# Minibinder substitutions against a Chloroflexota TfoX N-terminal domain-containing protein

A tyrosine in an aspartate-rich loop near the N terminus is the only aromatic residue at this site on the target, a TfoX N-terminal domain-containing protein from Chloroflexota. Elsewhere the site offers two adjacent leucines bordered by more acidic side chains. All structures and effects on binding described here were computed rather than measured.

Target sequence: MVYDDEILIDDDMKAALDSHFLVIEGVTSGDQFGGVSYLLDGQPFAILMEGVVALRLAPEIMRQGLTLAGVSPFRPPSLDNPIRGWVQFVLLLPEDVPELEGWFRAAMDNVK

Starting minibinder, 77 residues: PDLEGLSPEQLAIFYAAFEFLKEELKKPGRNLSKEKIRKVFHAWLRVVHWVLGVNLNAIPEEELEEFFDELVEDVRS

In the starting model, binder L45, H49 and L56 gathered around that tyrosine, target Y3, while binder V40 lay against the leucines, target L92 and L93. Each mutant was compared with its parent, the best design at that point.

## V40A

V40A increased predicted affinity and was carried forward. In the binder's second helix, valine had touched target L92 and L93. Alanine kept only L93, and binder W44 now reached L92. The smaller side chain probably made room for the tryptophan, outweighing the loss of binder R30's salt bridge to target E95 and binder K36's contact with target L93.

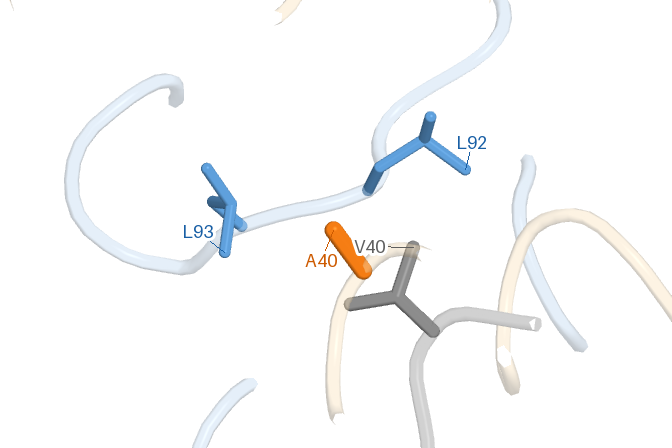
V40A beside target L92 and L93, with the old side chain gray, the new one orange and target residues blue. These views use one predicted model apiece and draw its polar contacts as dashes; the description keeps to bonds found in a majority of the models.

## A40Y

With A40Y the modelled interface deteriorated, so alanine stayed. Tyrosine touched both target leucines, and binder R30 regained its bridge to target E95. More contacts need not mean a better fit: the ring may have been too bulky for this spot.

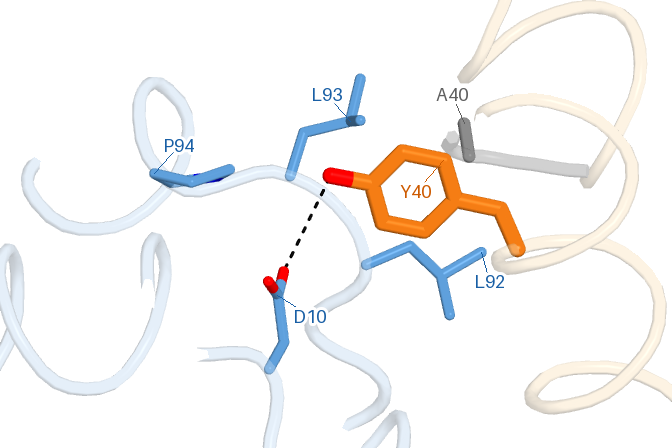
A40Y with target D10, L92, L93 and P94.

## I59E

I59E was predicted to be harmless, but was not kept. Neither side chain at this binder loop position made steady contact with the target. Elsewhere binder R46 picked up a salt bridge and hydrogen bond to target D4, with no net benefit.

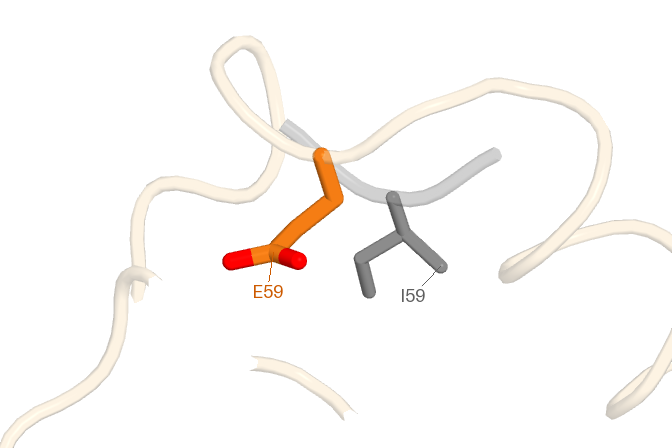
I59E, with no target residue near enough to draw.

## H49F

H49F brought a predicted loss and was dropped. The histidine, in the second helix, had only grazed target Y3, and phenylalanine found no steady partner. Binder F41, H42 and R46 gained contacts while A40 lost target L93, a mixed picture that did not clearly explain the result.

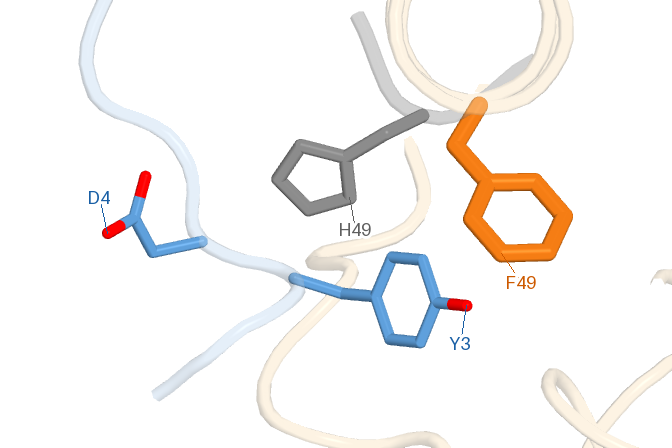
H49F near target Y3 and D4.

## F20Y/A40T

Predicted affinity decreased for F20Y/A40T, and the parent stood. In the first helix, binder F20 had rested on target A69, G70 and V90, whereas tyrosine only brushed V90 and L92. Threonine met the target leucines weakly, and binder W44 and L32 lost their contacts with them. Hydrophobic packing seemed to have loosened, though this mutant alone could not assign the blame.

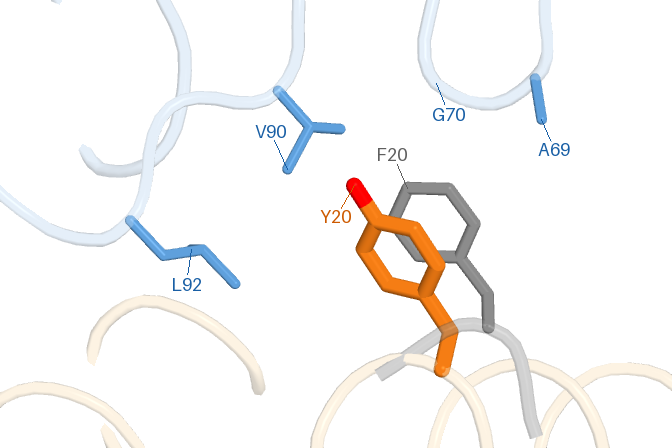
F20Y with target A69, G70, V90 and L92.

## A40T

On its own, A40T was predicted to be harmful and was discarded. Threonine touched target L92 and L93, and binder W44 again lost L92. Threonine branches at the beta carbon like valine, so it may have obstructed the tryptophan in the same way. Alanine, the smallest residue tried here, outranked all three alternatives.

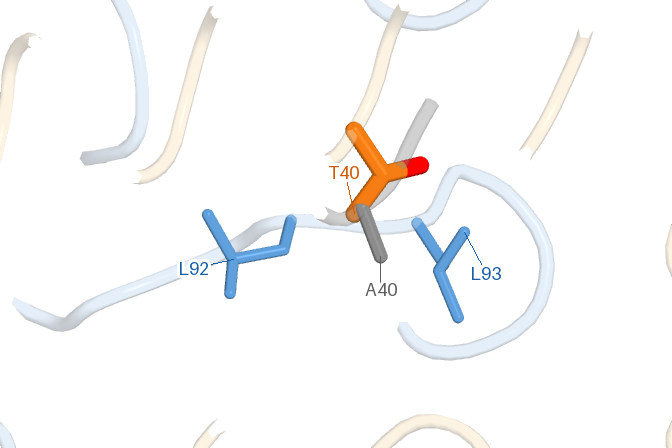
A40T against target L92 and L93.

## E61D

E61D left predicted affinity essentially unchanged and was not retained. The shorter acid, in the binder's third helix, still touched target M1 and added a hydrogen bond to its backbone. Such a bond at a chain end may be worth little, since water competes for it.

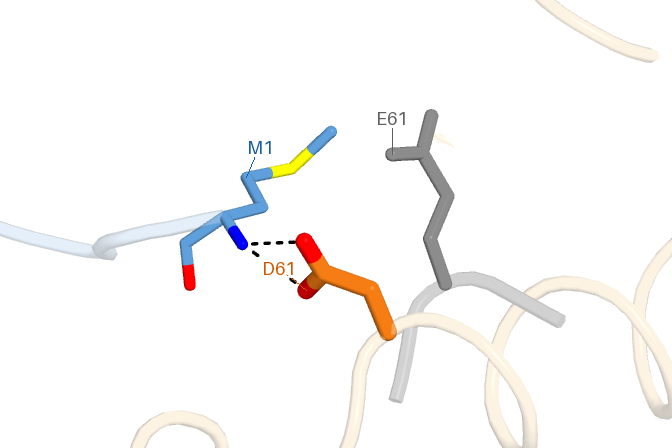
E61D next to target M1.

## L45I/L56S

The double mutant L45I/L56S gave a predicted loss and was set aside. Both new side chains still touched target Y3, but binder A40 and W44 lost the target leucines. Serine offers an aromatic ring little nonpolar surface, and isoleucine packs differently from leucine in a helix, so either could have shifted the binder.

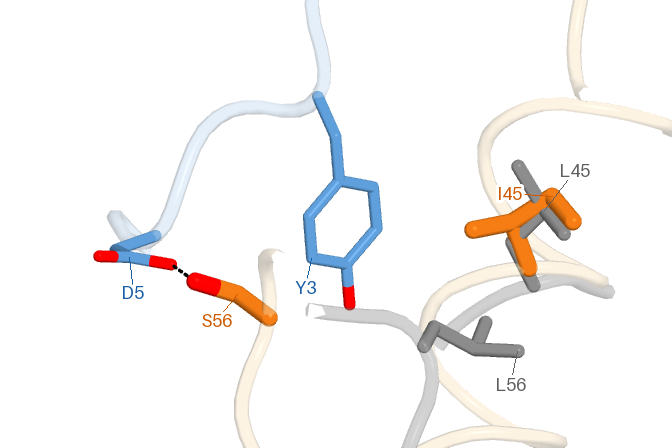
L45I/L56S near target Y3 and D5, with the old binder laid onto the new pose.

## F20W

The modelled interface improved with F20W, and this mutant became the parent. Tryptophan gave up target A69 and G70, kept V90 and added L92. The larger ring probably covered these two aliphatic side chains better, a good trade for contacts with alanine and glycine, which offer little surface to bury.

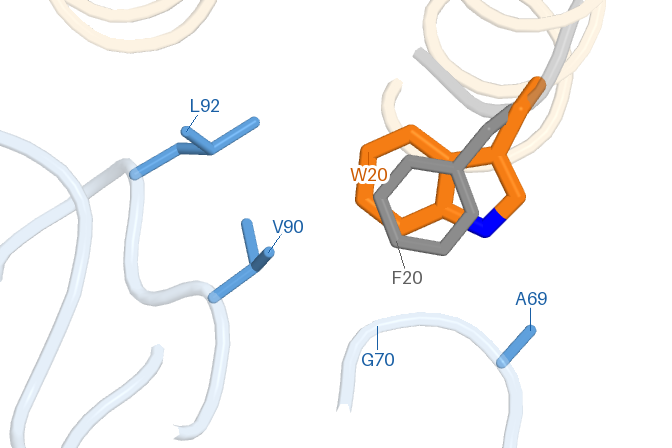
F20W among target A69, G70, V90 and L92.

## L56I

L56I was neutral in the prediction, so the parent was unchanged. From its binder loop, isoleucine contacted target Y3 as leucine had. Binder H49 lost target Y3 and binder W50 lost target D4 at no evident cost.

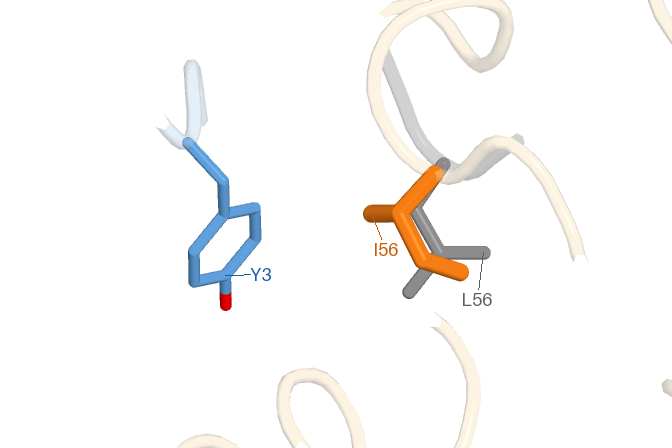
L56I beside target Y3.

## L56M

Predicted affinity held steady with L56M, which was not adopted. Methionine also lay against target Y3, and no other contacts changed. The position appeared to accept medium-sized hydrophobic side chains of several shapes.

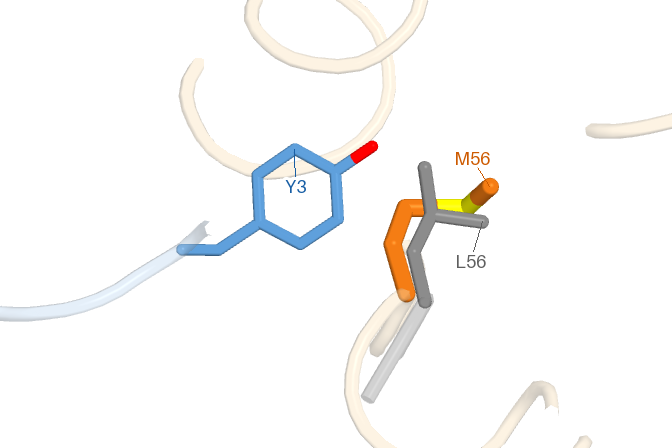
L56M beside target Y3.

## R46N

R46N produced a predicted gain and joined the parent. Arginine in the second helix had touched target Y3 and formed a salt bridge with target E50. Asparagine stayed in contact with both without the bridge, and binder N57 gained target V2. A compact polar residue may have fitted better than a long, flexible one that is costly to immobilize and desolvate.

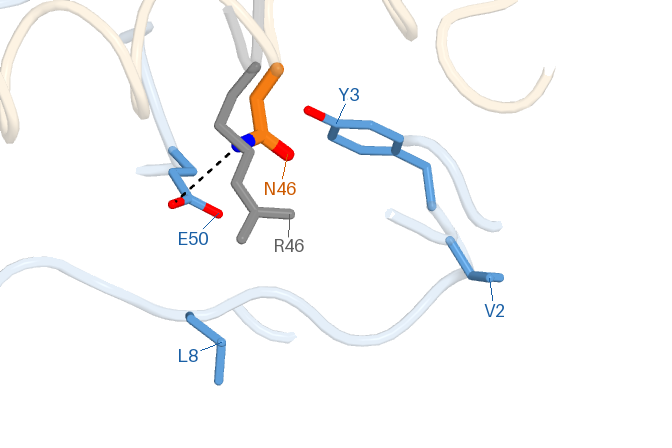
R46N with target V2, Y3, L8 and E50.

## K39H

K39H decreased predicted affinity, and lysine was retained. From the second helix, it had bridged to both target D10 and D12, while histidine scarcely reached D10. Binder W50 also lost target Y3. Being shorter and mostly uncharged at neutral pH, histidine was presumably a poor partner for the two aspartates.

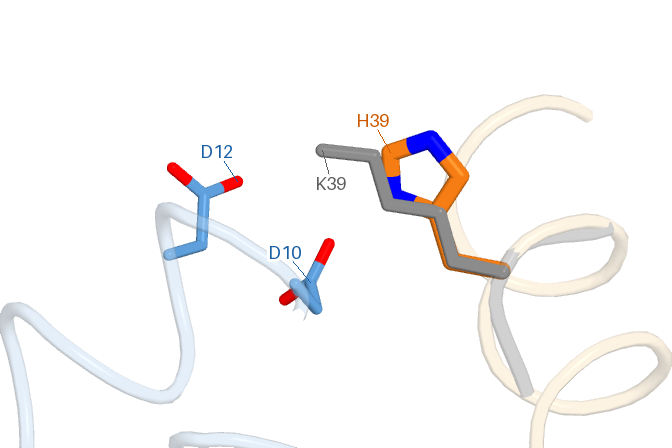
K39H facing target D10 and D12.

## L11R/L56I

Together, L11R/L56I were predicted to be helpful, and both were kept. Binder position 11, in the first helix, had no steady target contact before or after. I56 stayed on target Y3, while binder N57 lost its contacts with target V2 and Y3. None of this explained the gain. L56I had been neutral in an earlier parent, which hinted at L11R, perhaps through long-range attraction to the acidic target, but that substitution was never tested alone.

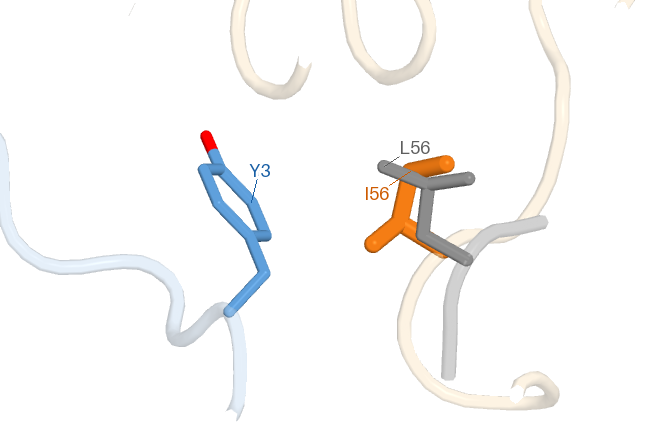
The L56I substitution with target Y3.

## N46R

The reversion N46R made the modelled interface deteriorate and was rejected. In this parent, asparagine hydrogen-bonded to target Y3 and to the backbone of target E50. Arginine exchanged those bonds for the E50 salt bridge, and binder H42 lost its own hydrogen bond to E50. Asparagine had now won in two backgrounds, suggesting that close polar fit mattered more here than charge.

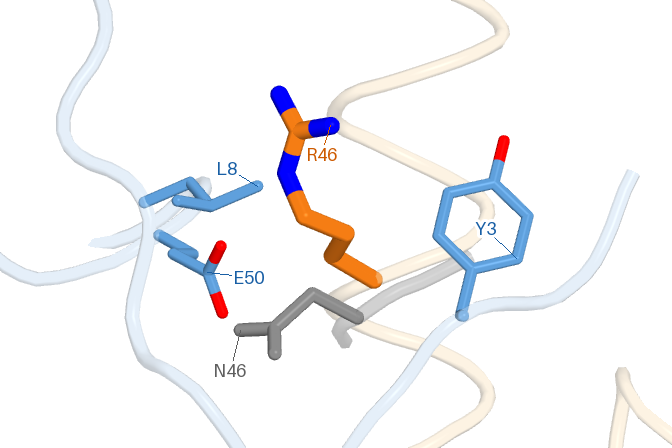
N46R with target Y3, L8 and E50.

## E61L

E61L registered neither a predicted gain nor a loss, and glutamate stayed. Leucine still touched target M1 but gave up the backbone hydrogen bond and the contact with target V2. As with E61D, the exact chemistry here seemed to matter little.

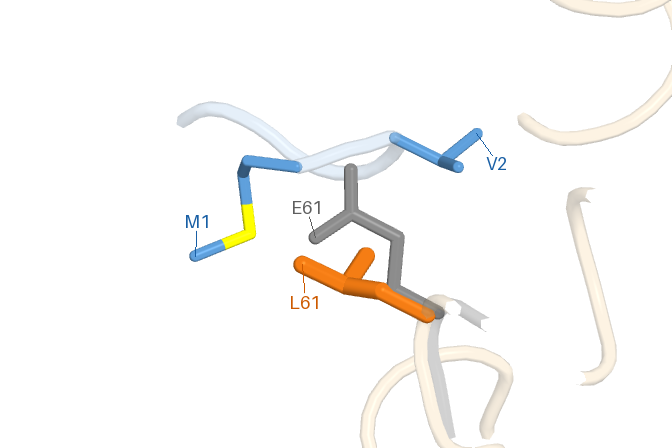
E61L near target M1 and V2.

## L21V

The modelled interface was about as good with L21V, which was not carried forward. Both side chains only skimmed target L92 from the first helix, so there was probably little packing to lose.

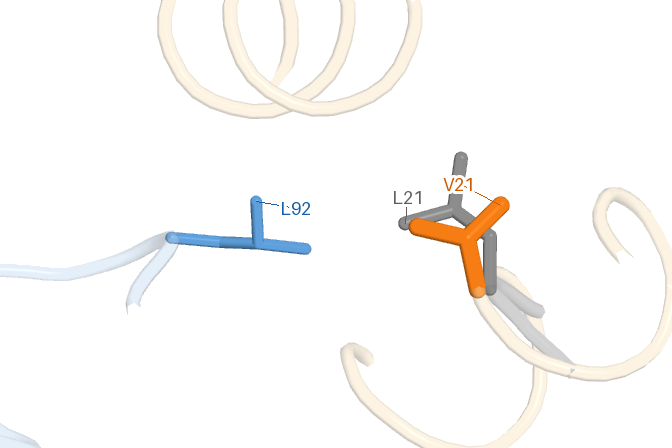
L21V near target L92.

## K36Q

Predicted affinity increased with K36Q, making it the new parent. Lysine in the second helix had paired with target E95, whereas glutamine lightly touched target L93. Binder R30 took over the E95 bridge, and binder E65 gained contact with target M1, although binder A40 and H42 lost target L93 and M1 respectively. The lysine may have been competing with R30 for one carboxylate.

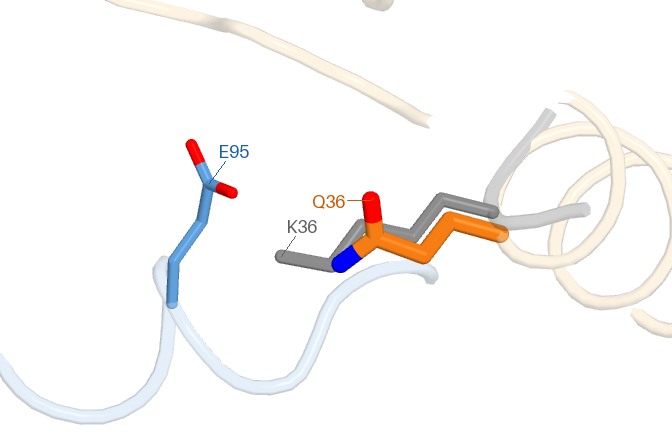
K36Q with target E95.

## F41K

F41K was predicted to be harmful, so phenylalanine remained. Its ring, in the second helix, had lain against target M1, and lysine made no steady contact. Binder R38 also lost M1, and binder E65 lost its hydrogen bond there. The ring probably helped seat the target's N terminus, a job for which positive charge was no substitute.

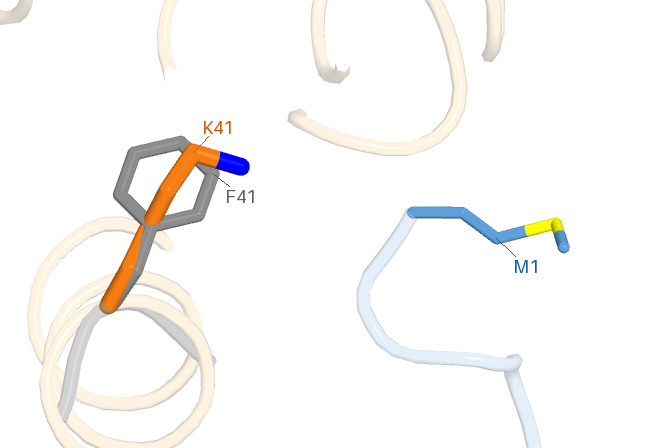
F41K beside target M1.

## The resulting design

The best design was the K36Q mutant, carrying L11R/F20W/K36Q/V40A/R46N/L56I. It showed a large predicted gain over the start, and its interface was modelled with confidence.

Final sequence: PDLEGLSPEQRAIFYAAFEWLKEELKKPGRNLSKEQIRKAFHAWLNVVHWVLGVNINAIPEEELEEFFDELVEDVRS

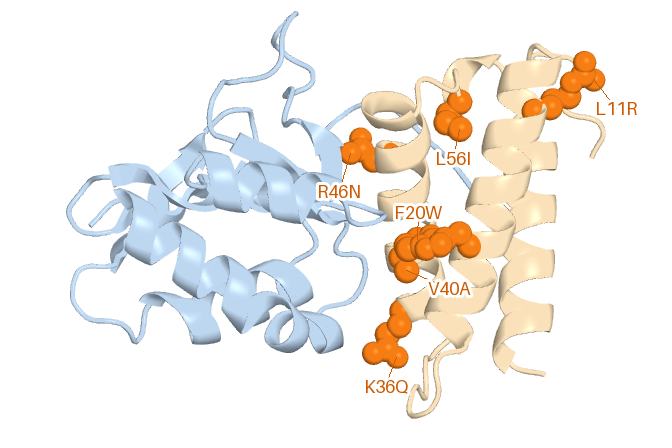
The whole final complex, with the target pale blue, the binder pale orange and side chains that differ from the start as orange spheres.

## What this target wants from a binder

Around target V90, L92 and L93, the predictions favored tryptophan at binder position 20 and alanine at 40, with binder W44 reaching L92. Valine, threonine and tyrosine at 40 all fared worse.

At the target's N terminus, they favored hydrophobic partners: binder F41 on target M1, and binder L45 plus leucine, isoleucine or methionine at 56 on target Y3. They argued against F41K, H49F and the L45I/L56S pair, while binder positions 21, 59 and 61 tolerated what was tried.

Although the target is acidic, the predictions favored positive charge selectively. Binder K39 suited target D10 and D12, and binder R30 paired with target E95 and D96. Neutral amides did better at binder positions 36 and 46, even though each replaced a salt bridge.